Editing a minibinder against a Strongyloidea SCP domain protein

The site on this SCP domain-containing protein from Strongyloidea posed a problem of mixed chemistry. Aromatic and aliphatic side chains lay among lysine, arginine and histidine, spread over helix, strand and loop, so a binder had to cover greasy surface while accommodating the polar groups beside it.

Target sequence: MYRMKYDCGAESYAQQSVANCRRTELPAYATGGHKQNLFVLNLAYANPKAVIHYALSQWWSQLARFGMRSNMMFYQSEYHRGARNVLKWAKMAWWNNRRVGCTVKNCGSFYLVSCMYSPGGLYVNQHVYRIAAVCSGCPHGQCDGQALCRW

Starting binder, 70 residues: DEESFNFEFRLFLKRVDVLEKNNLTPEQQIELFAEMLEAIEKAEEKGLSEEEIEKILDEVEEEFLERVRQ

Predicted structure:
Amino acid sequence: MYRMKYDCGAESYAQQSVANCRRTELPAYATGGHKQNLFVLNLAYANPKAVIHYALSQWWSQLARFGMRSNMMFYQSEYHRGARNVLKWAKMAWWNNRRVGCTVKNCGSFYLVSCMYSPGGLYVNQHVYRIAAVCSGCPHGQCDGQALCRW
Amino acid sequence: DEESFNFEFRLFLKRVDVLEKNNLTPEQQIELFAEMLEAIEKAEEKGLSEEEIEKILDEVEEEFLERVRQ
Repeated sequence: MYRMKYDCGAESYAQQSVANCRRTELPAYATGGHKQNLFVLNLAYANPKAVIHYALSQWWSQLARFGMRSNMMFYQSEYHRGARNVLKWAKMAWWNNRRVGCTVKNCGSFYLVSCMYSPGGLYVNQHVYRIAAVCSGCPHGQCDGQALCRW
Repeated sequence: DEESFNFEFRLFLKRVDVLEKNNLTPEQQIELFAEMLEAIEKAEEKGLSEEEIEKILDEVEEEFLERVRQ
């Protein structure tokens, strides 16, 4: 998160992905090289920006709730964890993420939140991020202890 | 803008552990975030620093949790 720049191009792809109120992510070939997270909130009334932050918090919390191998290596088996997967978190935390854009769509009885990351993961047999360099890559040694840099 | 987006993300991600520990419903979490967004907007209109905004949000969170526990 701290290492990404907000990008209007990525936001435009996020907007396209929810325009029809489809409840499923776009196929990979339709995202312009972006990697997508999609969240469905079954509520009729909510502050849209708060819904975006709620979706981000839910995706991010997958690591604490469901766990990941301590070496942070992304194996094929990560796709086979069903409801206890960490795929949304991994999309956000991927070491090469440089750009992000998000949108929220009011679909009447539900909200959709879509975020697009670029270049992004996921890639089997790569680290989500490297443990040995957790704070060493942060500007001025700033780090929150959760593998996030302060900007 | 980019700096505001990153600042907001950092502030809201900081809340993840507290929200999980207090077993807030989805509606309660969204309401807290809406209150925090309103506080950020007002603080920015006053020209408050990022450090002052962080302190205000910590207070908003604390007060919200007190209301929920009633």

Every structure and every change in binding described here was computed, not measured.

At the start, the binder's first helix ran from the target's N-terminal loop along a target helix carrying Lys49, His53, Trp60 and Arg65. Its second helix lay against Ala50 and Tyr54 of that same target helix and reached the target's Leu41, Leu43 and Asn47. Each variant was made from, and compared with, the best design so far, called the parent sequence.

1. Against the target, the E2L/F5V/I30M form was predicted to perform far worse than the parent sequence. Binder Glu2 had rested on target Lys5, and binder Phe5 on target Tyr6 and Val100; neither replacement kept a steady contact. In the second helix, Met30 retained the target's Leu41 and Tyr54 and added Leu43, Ala46 and Val51. That wider reach apparently could not offset the loosened N-terminus, although the edits were not tested separately.

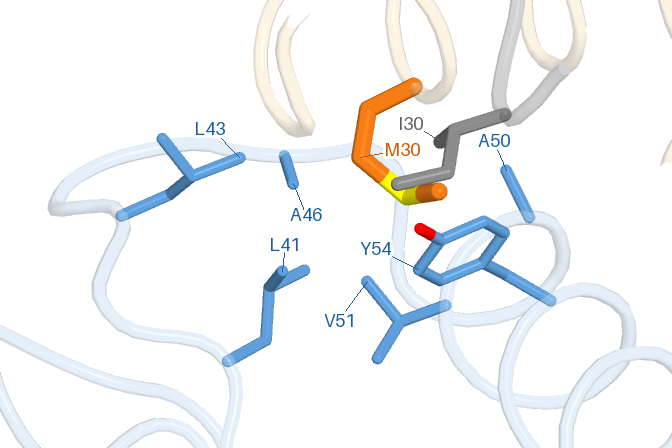
I30M near target Leu41, Leu43, Val51 and Tyr54, with the old side chain in gray, the new one in orange and target residues in blue. The close-ups each come from a single predicted structure, whose polar contacts are dashed; the text goes by what most predictions agree on, which may be fewer bonds.

2. With F5Q/E8R/R10V in place, predicted binding was weaker than for the parent sequence. Polar Gln5 gave up the phenylalanine's contacts with target Tyr6 and Val100. Arg8 lost the salt bridge to target Lys49, as expected when an acid becomes a base, and binder Glu41 paired with that lysine instead. Position 10 had no stable partner before or after, so the first two edits were the likelier causes.

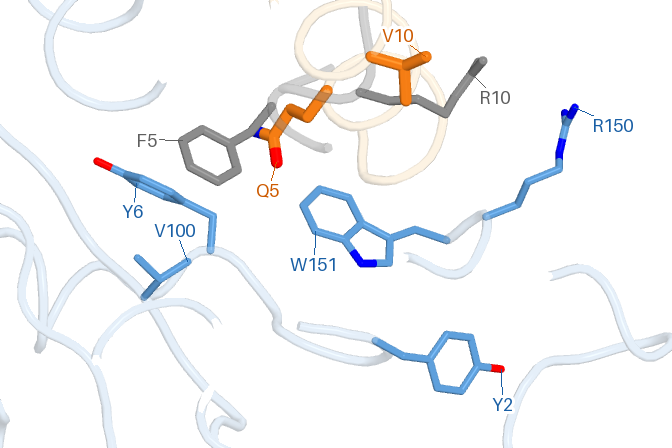
F5Q and R10V with target Tyr6, Val100, Arg150 and Trp151.

3. E27W brought a predicted loss in affinity. The tryptophan lay against target Leu43, just as the binder's glutamate had, and elsewhere binder Glu20 gained a hydrogen bond to target Ser61. The contacts did not explain the loss, but the much larger ring had found no additional partner.

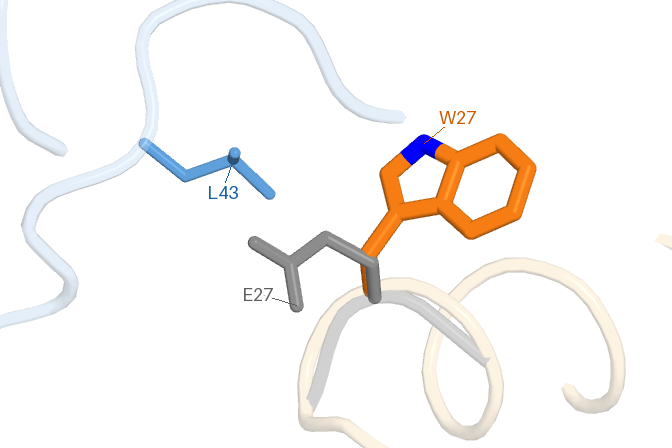
E27W beside target Leu43.

4. The E20R/E27T variant was predicted to associate far less readily than the parent sequence. Binder Glu20 had lain against target Arg65 and Glu27 against target Leu43, but the variant could not be placed reliably, leaving its contacts unknown. An arginine facing Arg65 could have been repelled, though the threonine may also have contributed.

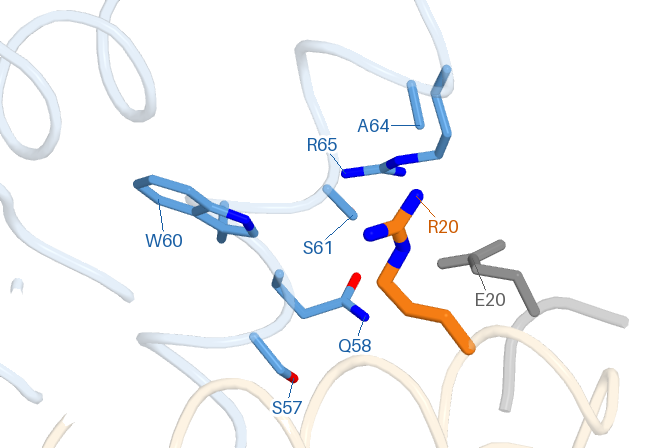
E20R laid onto the earlier design's pose, near target Gln58, Ser61 and Arg65.

5. The R10M/L37P form performed far worse than the parent sequence in the prediction, and no trustworthy binding arrangement emerged. Binder Arg10 had held no steady contact, whereas Leu37 had covered the target's Lys49, Ala50 and His53. Proline lacks the backbone NH that a helix uses for hydrogen bonding, so it may have distorted the second helix as well as removing the leucine's nonpolar surface.

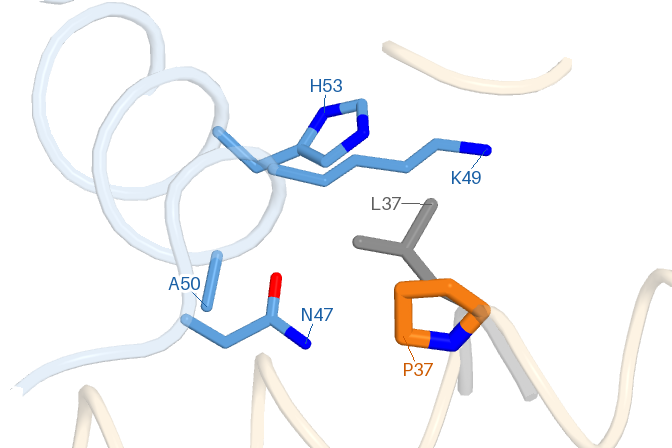
L37P with target Asn47, Lys49, Ala50 and His53.

6. With L65I in place, computed binding was about the same as for the parent sequence. This position lay in the binder's third helix, and neither isomer engaged the target. The swap was not kept, and the starting design remained the parent sequence.

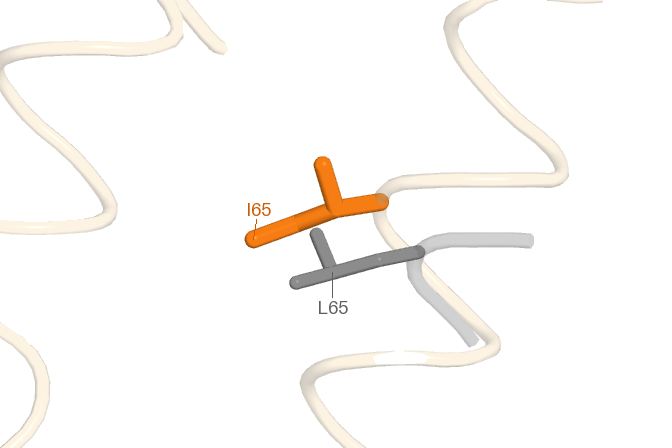
L65I, with no target residue close enough to be drawn.

7. E2P/E3K gave a predicted gain in affinity. Binder Pro2 only grazed target Tyr6, where Glu2 had rested on target Lys5, and position 3 stayed free of the target. The contacts therefore offered little explanation. Proline is well tolerated at the start of a helix and may have steadied it, or the reduced negative charge may have helped. Both edits were carried forward.

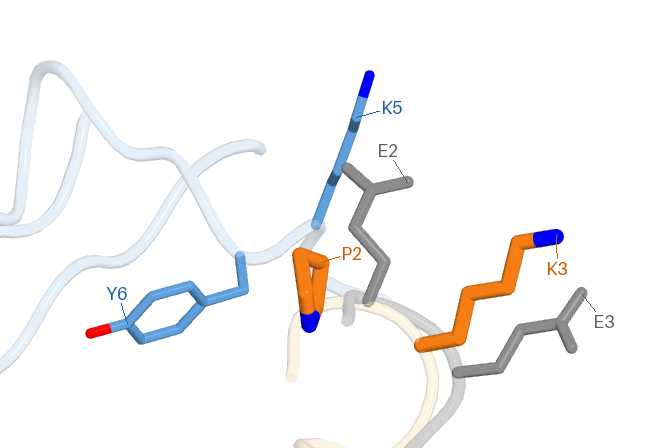
E2P and E3K near target Lys5 and Tyr6.

8. The F33V variant was expected to bind less readily than the parent sequence. Binder Phe33 had spanned the target's Ala50, His53, Tyr54 and Ser57, while valine reached only Ala50. The first helix also shifted its contacts, losing those with target Met4, Arg65 and Val100 while gaining a hydrogen bond to Gln58. As a lone edit, this suggested that valine was too short to fill the space.

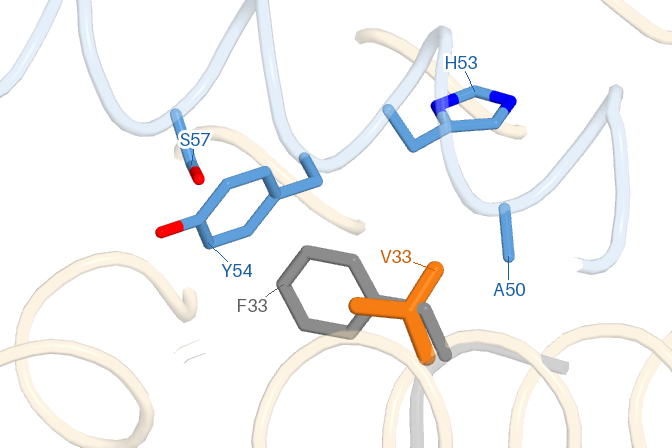
F33V facing target Ala50, His53, Tyr54 and Ser57.

9. Against the target, R10Q/E20Y was predicted to fare worse than the parent sequence. Binder Gln10 settled on target Trp151, where the arginine had only brushed target Asp144. Tyr20 still lay against target Arg65 but lacked the glutamate's complementary charge, and binder Asn6 lost its hydrogen bond to the backbone of target Met4. Either loss could have outweighed the new contact.

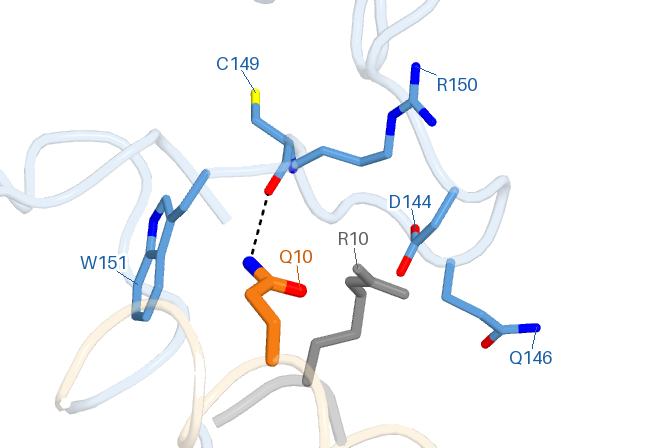
R10Q near target Asp144, Arg150 and Trp151.

10. With V16I/E27D in place, modelled binding was on a par with the parent sequence. Binder Ile16 kept target Ser57 and exchanged Ser61 for Trp60, while Asp27 stayed on target Leu43. Both edits preserved the character of the side chain, which probably explained why so little changed. Neither was retained.

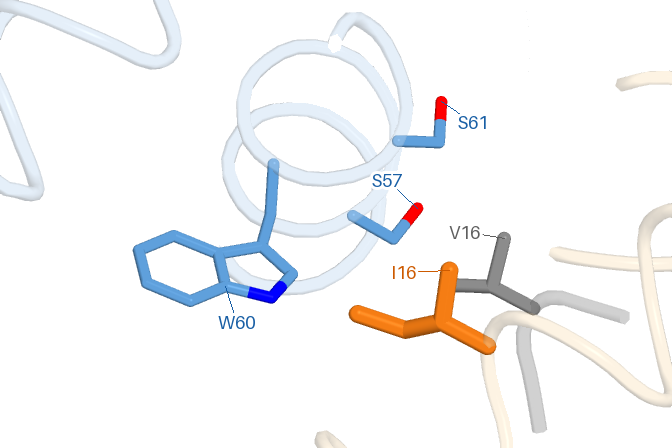
V16I with target Ser57, Trp60 and Ser61.

11. F33S/A34F led to a large predicted loss in affinity, with no dependable model of the complex. Serine was probably too small to replace binder Phe33 across the target's Ala50, His53 and Tyr54. Next door, a bulky ring took the place of binder Ala34, which had fitted against target Asn47. The pair may have left a hollow beside a bump.

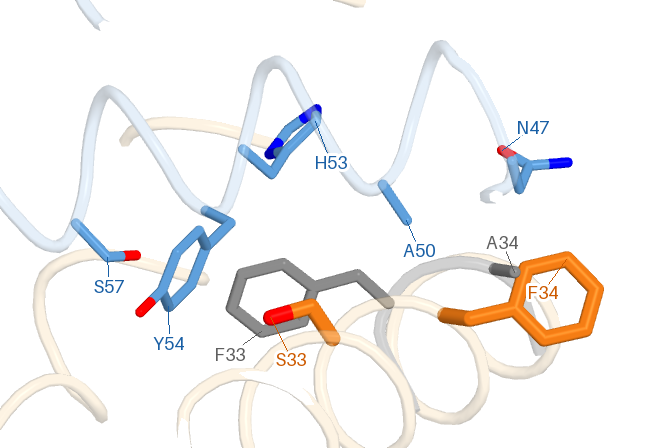
F33S and A34F with target Asn47, Ala50, His53 and Tyr54.

12. The P2Y/L37Y variant was computed to associate less readily than the parent sequence. The binder's new Tyr2 hydrogen-bonded to the backbone of the target's own Tyr2 and lay against target Met4 and Lys5. Binder Tyr37, however, kept only target Lys49, giving up Ala50 and His53. The salt bridge from binder Glu8 to Lys49 vanished too, as did contacts with target Ser61 and Arg65. A poor fit of the ring at position 37 was a plausible cause.

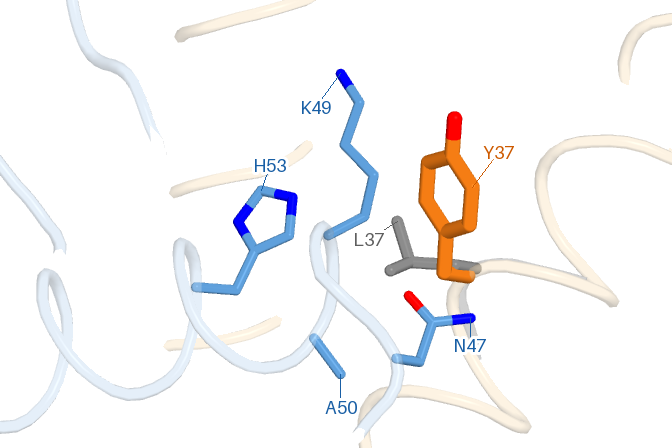
L37Y near target Lys49, Ala50 and His53.

13. The N6F form was predicted to perform better than the parent sequence. Binder Asn6 had offered a hydrogen bond to the backbone of target Met4. Phenylalanine instead nestled among the target's Met4, Lys5, Tyr6, Val100 and Trp151, and binder Phe9 now also met Trp151. Burying a ring in this largely nonpolar patch seemed to be worth more than the hydrogen bond and the contacts lost by binder Phe5, Val16 and Leu37. This single edit joined the parent sequence.

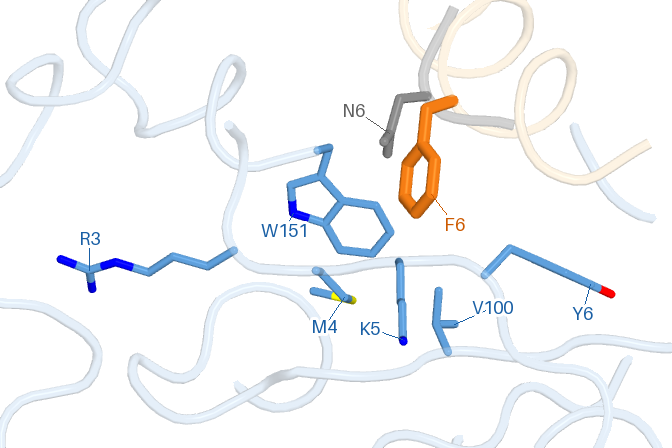
N6F among target Met4, Lys5, Tyr6, Val100 and Trp151.

14. With F12K/F33D/A34M in place, predicted binding was far weaker, and the binder's position on the target became uncertain. Binder Phe12 and Phe33 had both rested on target His53, and both were replaced by charged residues. Aspartate is also short and costly to bury, while methionine may have crowded target Asn47, the neighbor of binder Ala34. The blame could not be divided among them.

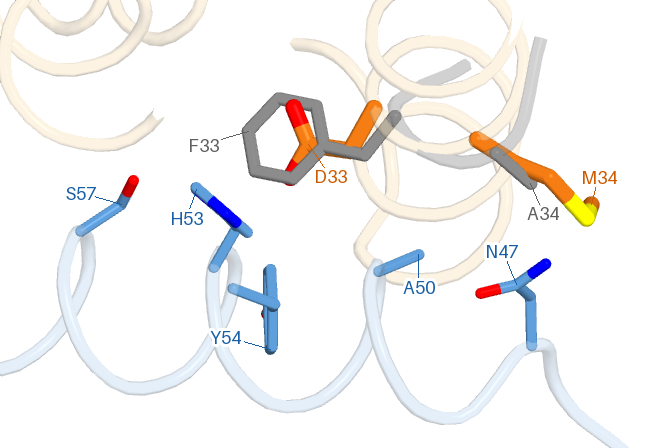
F33D and A34M with target Asn47, Ala50, His53 and Tyr54.

15. F7R/F33K produced essentially no change in predicted affinity. Binder position 7 had no lasting target contact in either form. Lys33 preserved the phenylalanine's contacts with target Ala50, His53 and Tyr54, and binder Arg10 picked up target Leu148. Lysine's long hydrocarbon stem could presumably stand in for the ring while leaving its charged tip in water. The pair was not adopted.

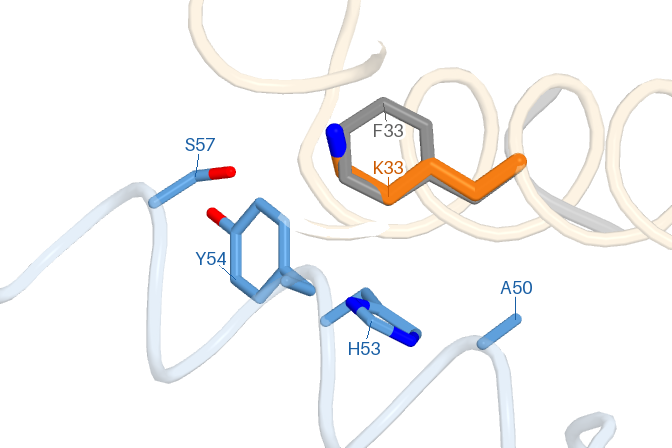
F33K facing target Ala50, His53, Tyr54 and Ser57.

16. The E8D variant was predicted to bind less readily than the parent sequence. Binder Glu8 had formed a salt bridge with target Lys49 and a hydrogen bond with target His53. Aspartate, carrying the same charge but one methylene shorter, made neither and merely skimmed His53. The acid evidently needed enough length to reach its partners.

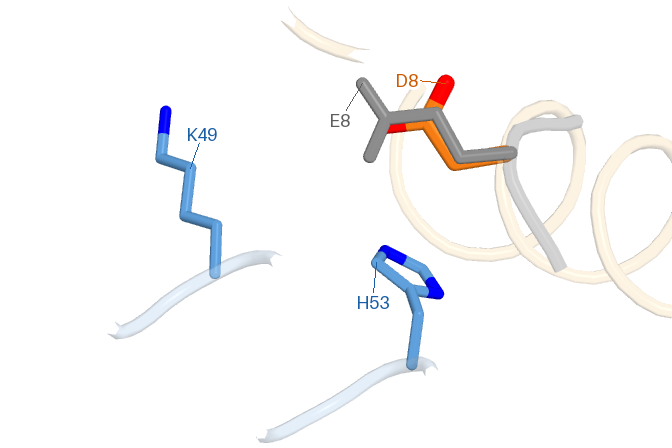
E8D near target Lys49 and His53.

17. Against the target, the F9L/E20D/F33E form was computed to perform far worse than the parent sequence. Binder Leu9 kept target Leu56 and Trp151 but no longer reached Trp60 or Met92. Asp20 lost the glutamate's salt bridge to target Arg65. Glu33 lay on target Tyr54 and hydrogen-bonded to its backbone, but left Ala50 and His53. Each edit surrendered something, so the losses may have accumulated, despite contacts regained by binder Val16 and Leu37.

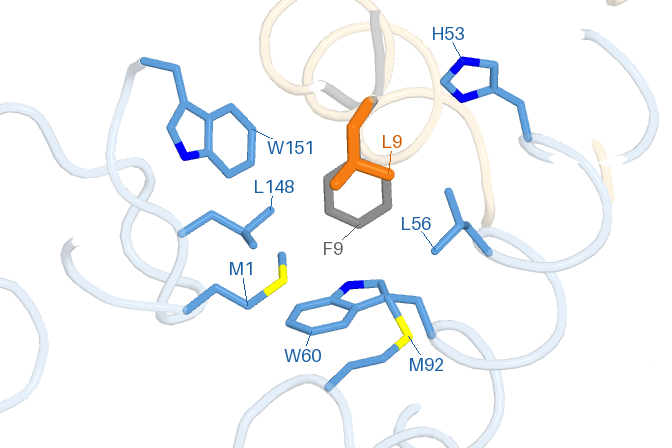
F9L among target Leu56, Trp60, Met92 and Trp151.

18. With D17P/F33K/E59K in place, predicted binding was stronger than for the parent sequence. Binder Lys33 again matched the phenylalanine's contacts with target Ala50, His53 and Tyr54. Position 17 in the first helix and position 59 in the third had no steady target partner before or after, so the contacts did not account for the gain. F33K had brought no improvement alongside F7R, which hinted at an indirect effect of the other edits on helix shape or overall charge. All three were kept.

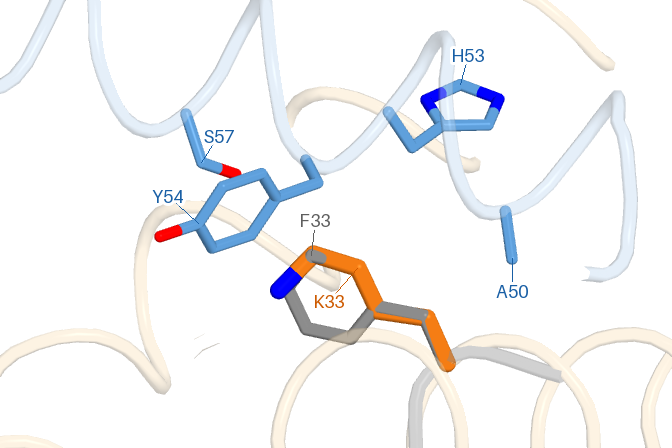
F33K with target Ala50, His53, Tyr54 and Ser57.

That variant was the best overall. It carried E2P/E3K/N6F/D17P/F33K/E59K, had a confidently modelled interface and was predicted to bind far better than the starting design.

Final binder: DPKSFFFEFRLFLKRVPVLEKNNLTPEQQIELKAEMLEAIEKAEEKGLSEEEIEKILDKVEEEFLERVRQ

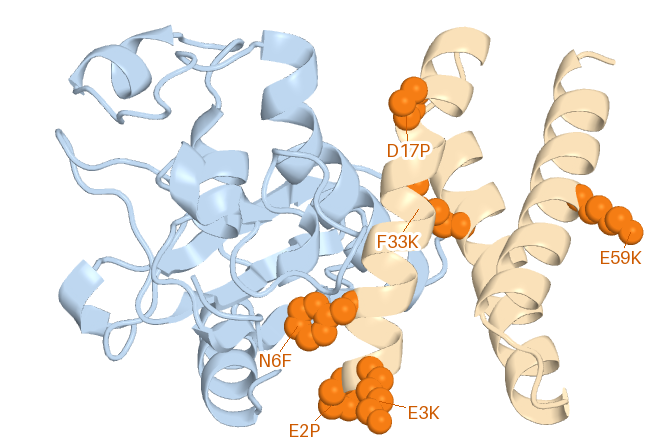
The whole final complex, with the target in pale blue, the binder in pale orange and the side chains that differ from the start as orange spheres.

For this target, the predictions favored an aromatic cluster on the binder's first helix. Phe5, Phe6 and Phe9 together covered the target's Tyr6, Leu56, Trp60, Val100 and Trp151, with Phe6 the best-supported gain. Binder Phe12 on target His53 and binder Leu13 on target Trp60 extended that nonpolar face. Position 8 called for an acid with glutamate's reach, to engage target Lys49 and His53.

On the second helix, the predictions favored a side chain at position 33 able to lie across the target's Ala50, His53 and Tyr54, which both phenylalanine and lysine could do. The best design also kept a small Ala34 against target Asn47, and aliphatic Ile30 and Leu37 on either side of target Ala50. Pro2, Lys3, Pro17 and Lys59 in the binder were favored only as parts of combinations.

The clearest things to avoid were valine at binder position 33, aspartate at 8 and tryptophan at 27, each predicted to weaken binding on its own. Combined edits also cautioned against removing the rings at 5, 9 or 12, placing serine or an acid at 33, enlarging 34, putting proline or tyrosine at 37, and replacing Glu20, although that residue had no steady contact in the final model.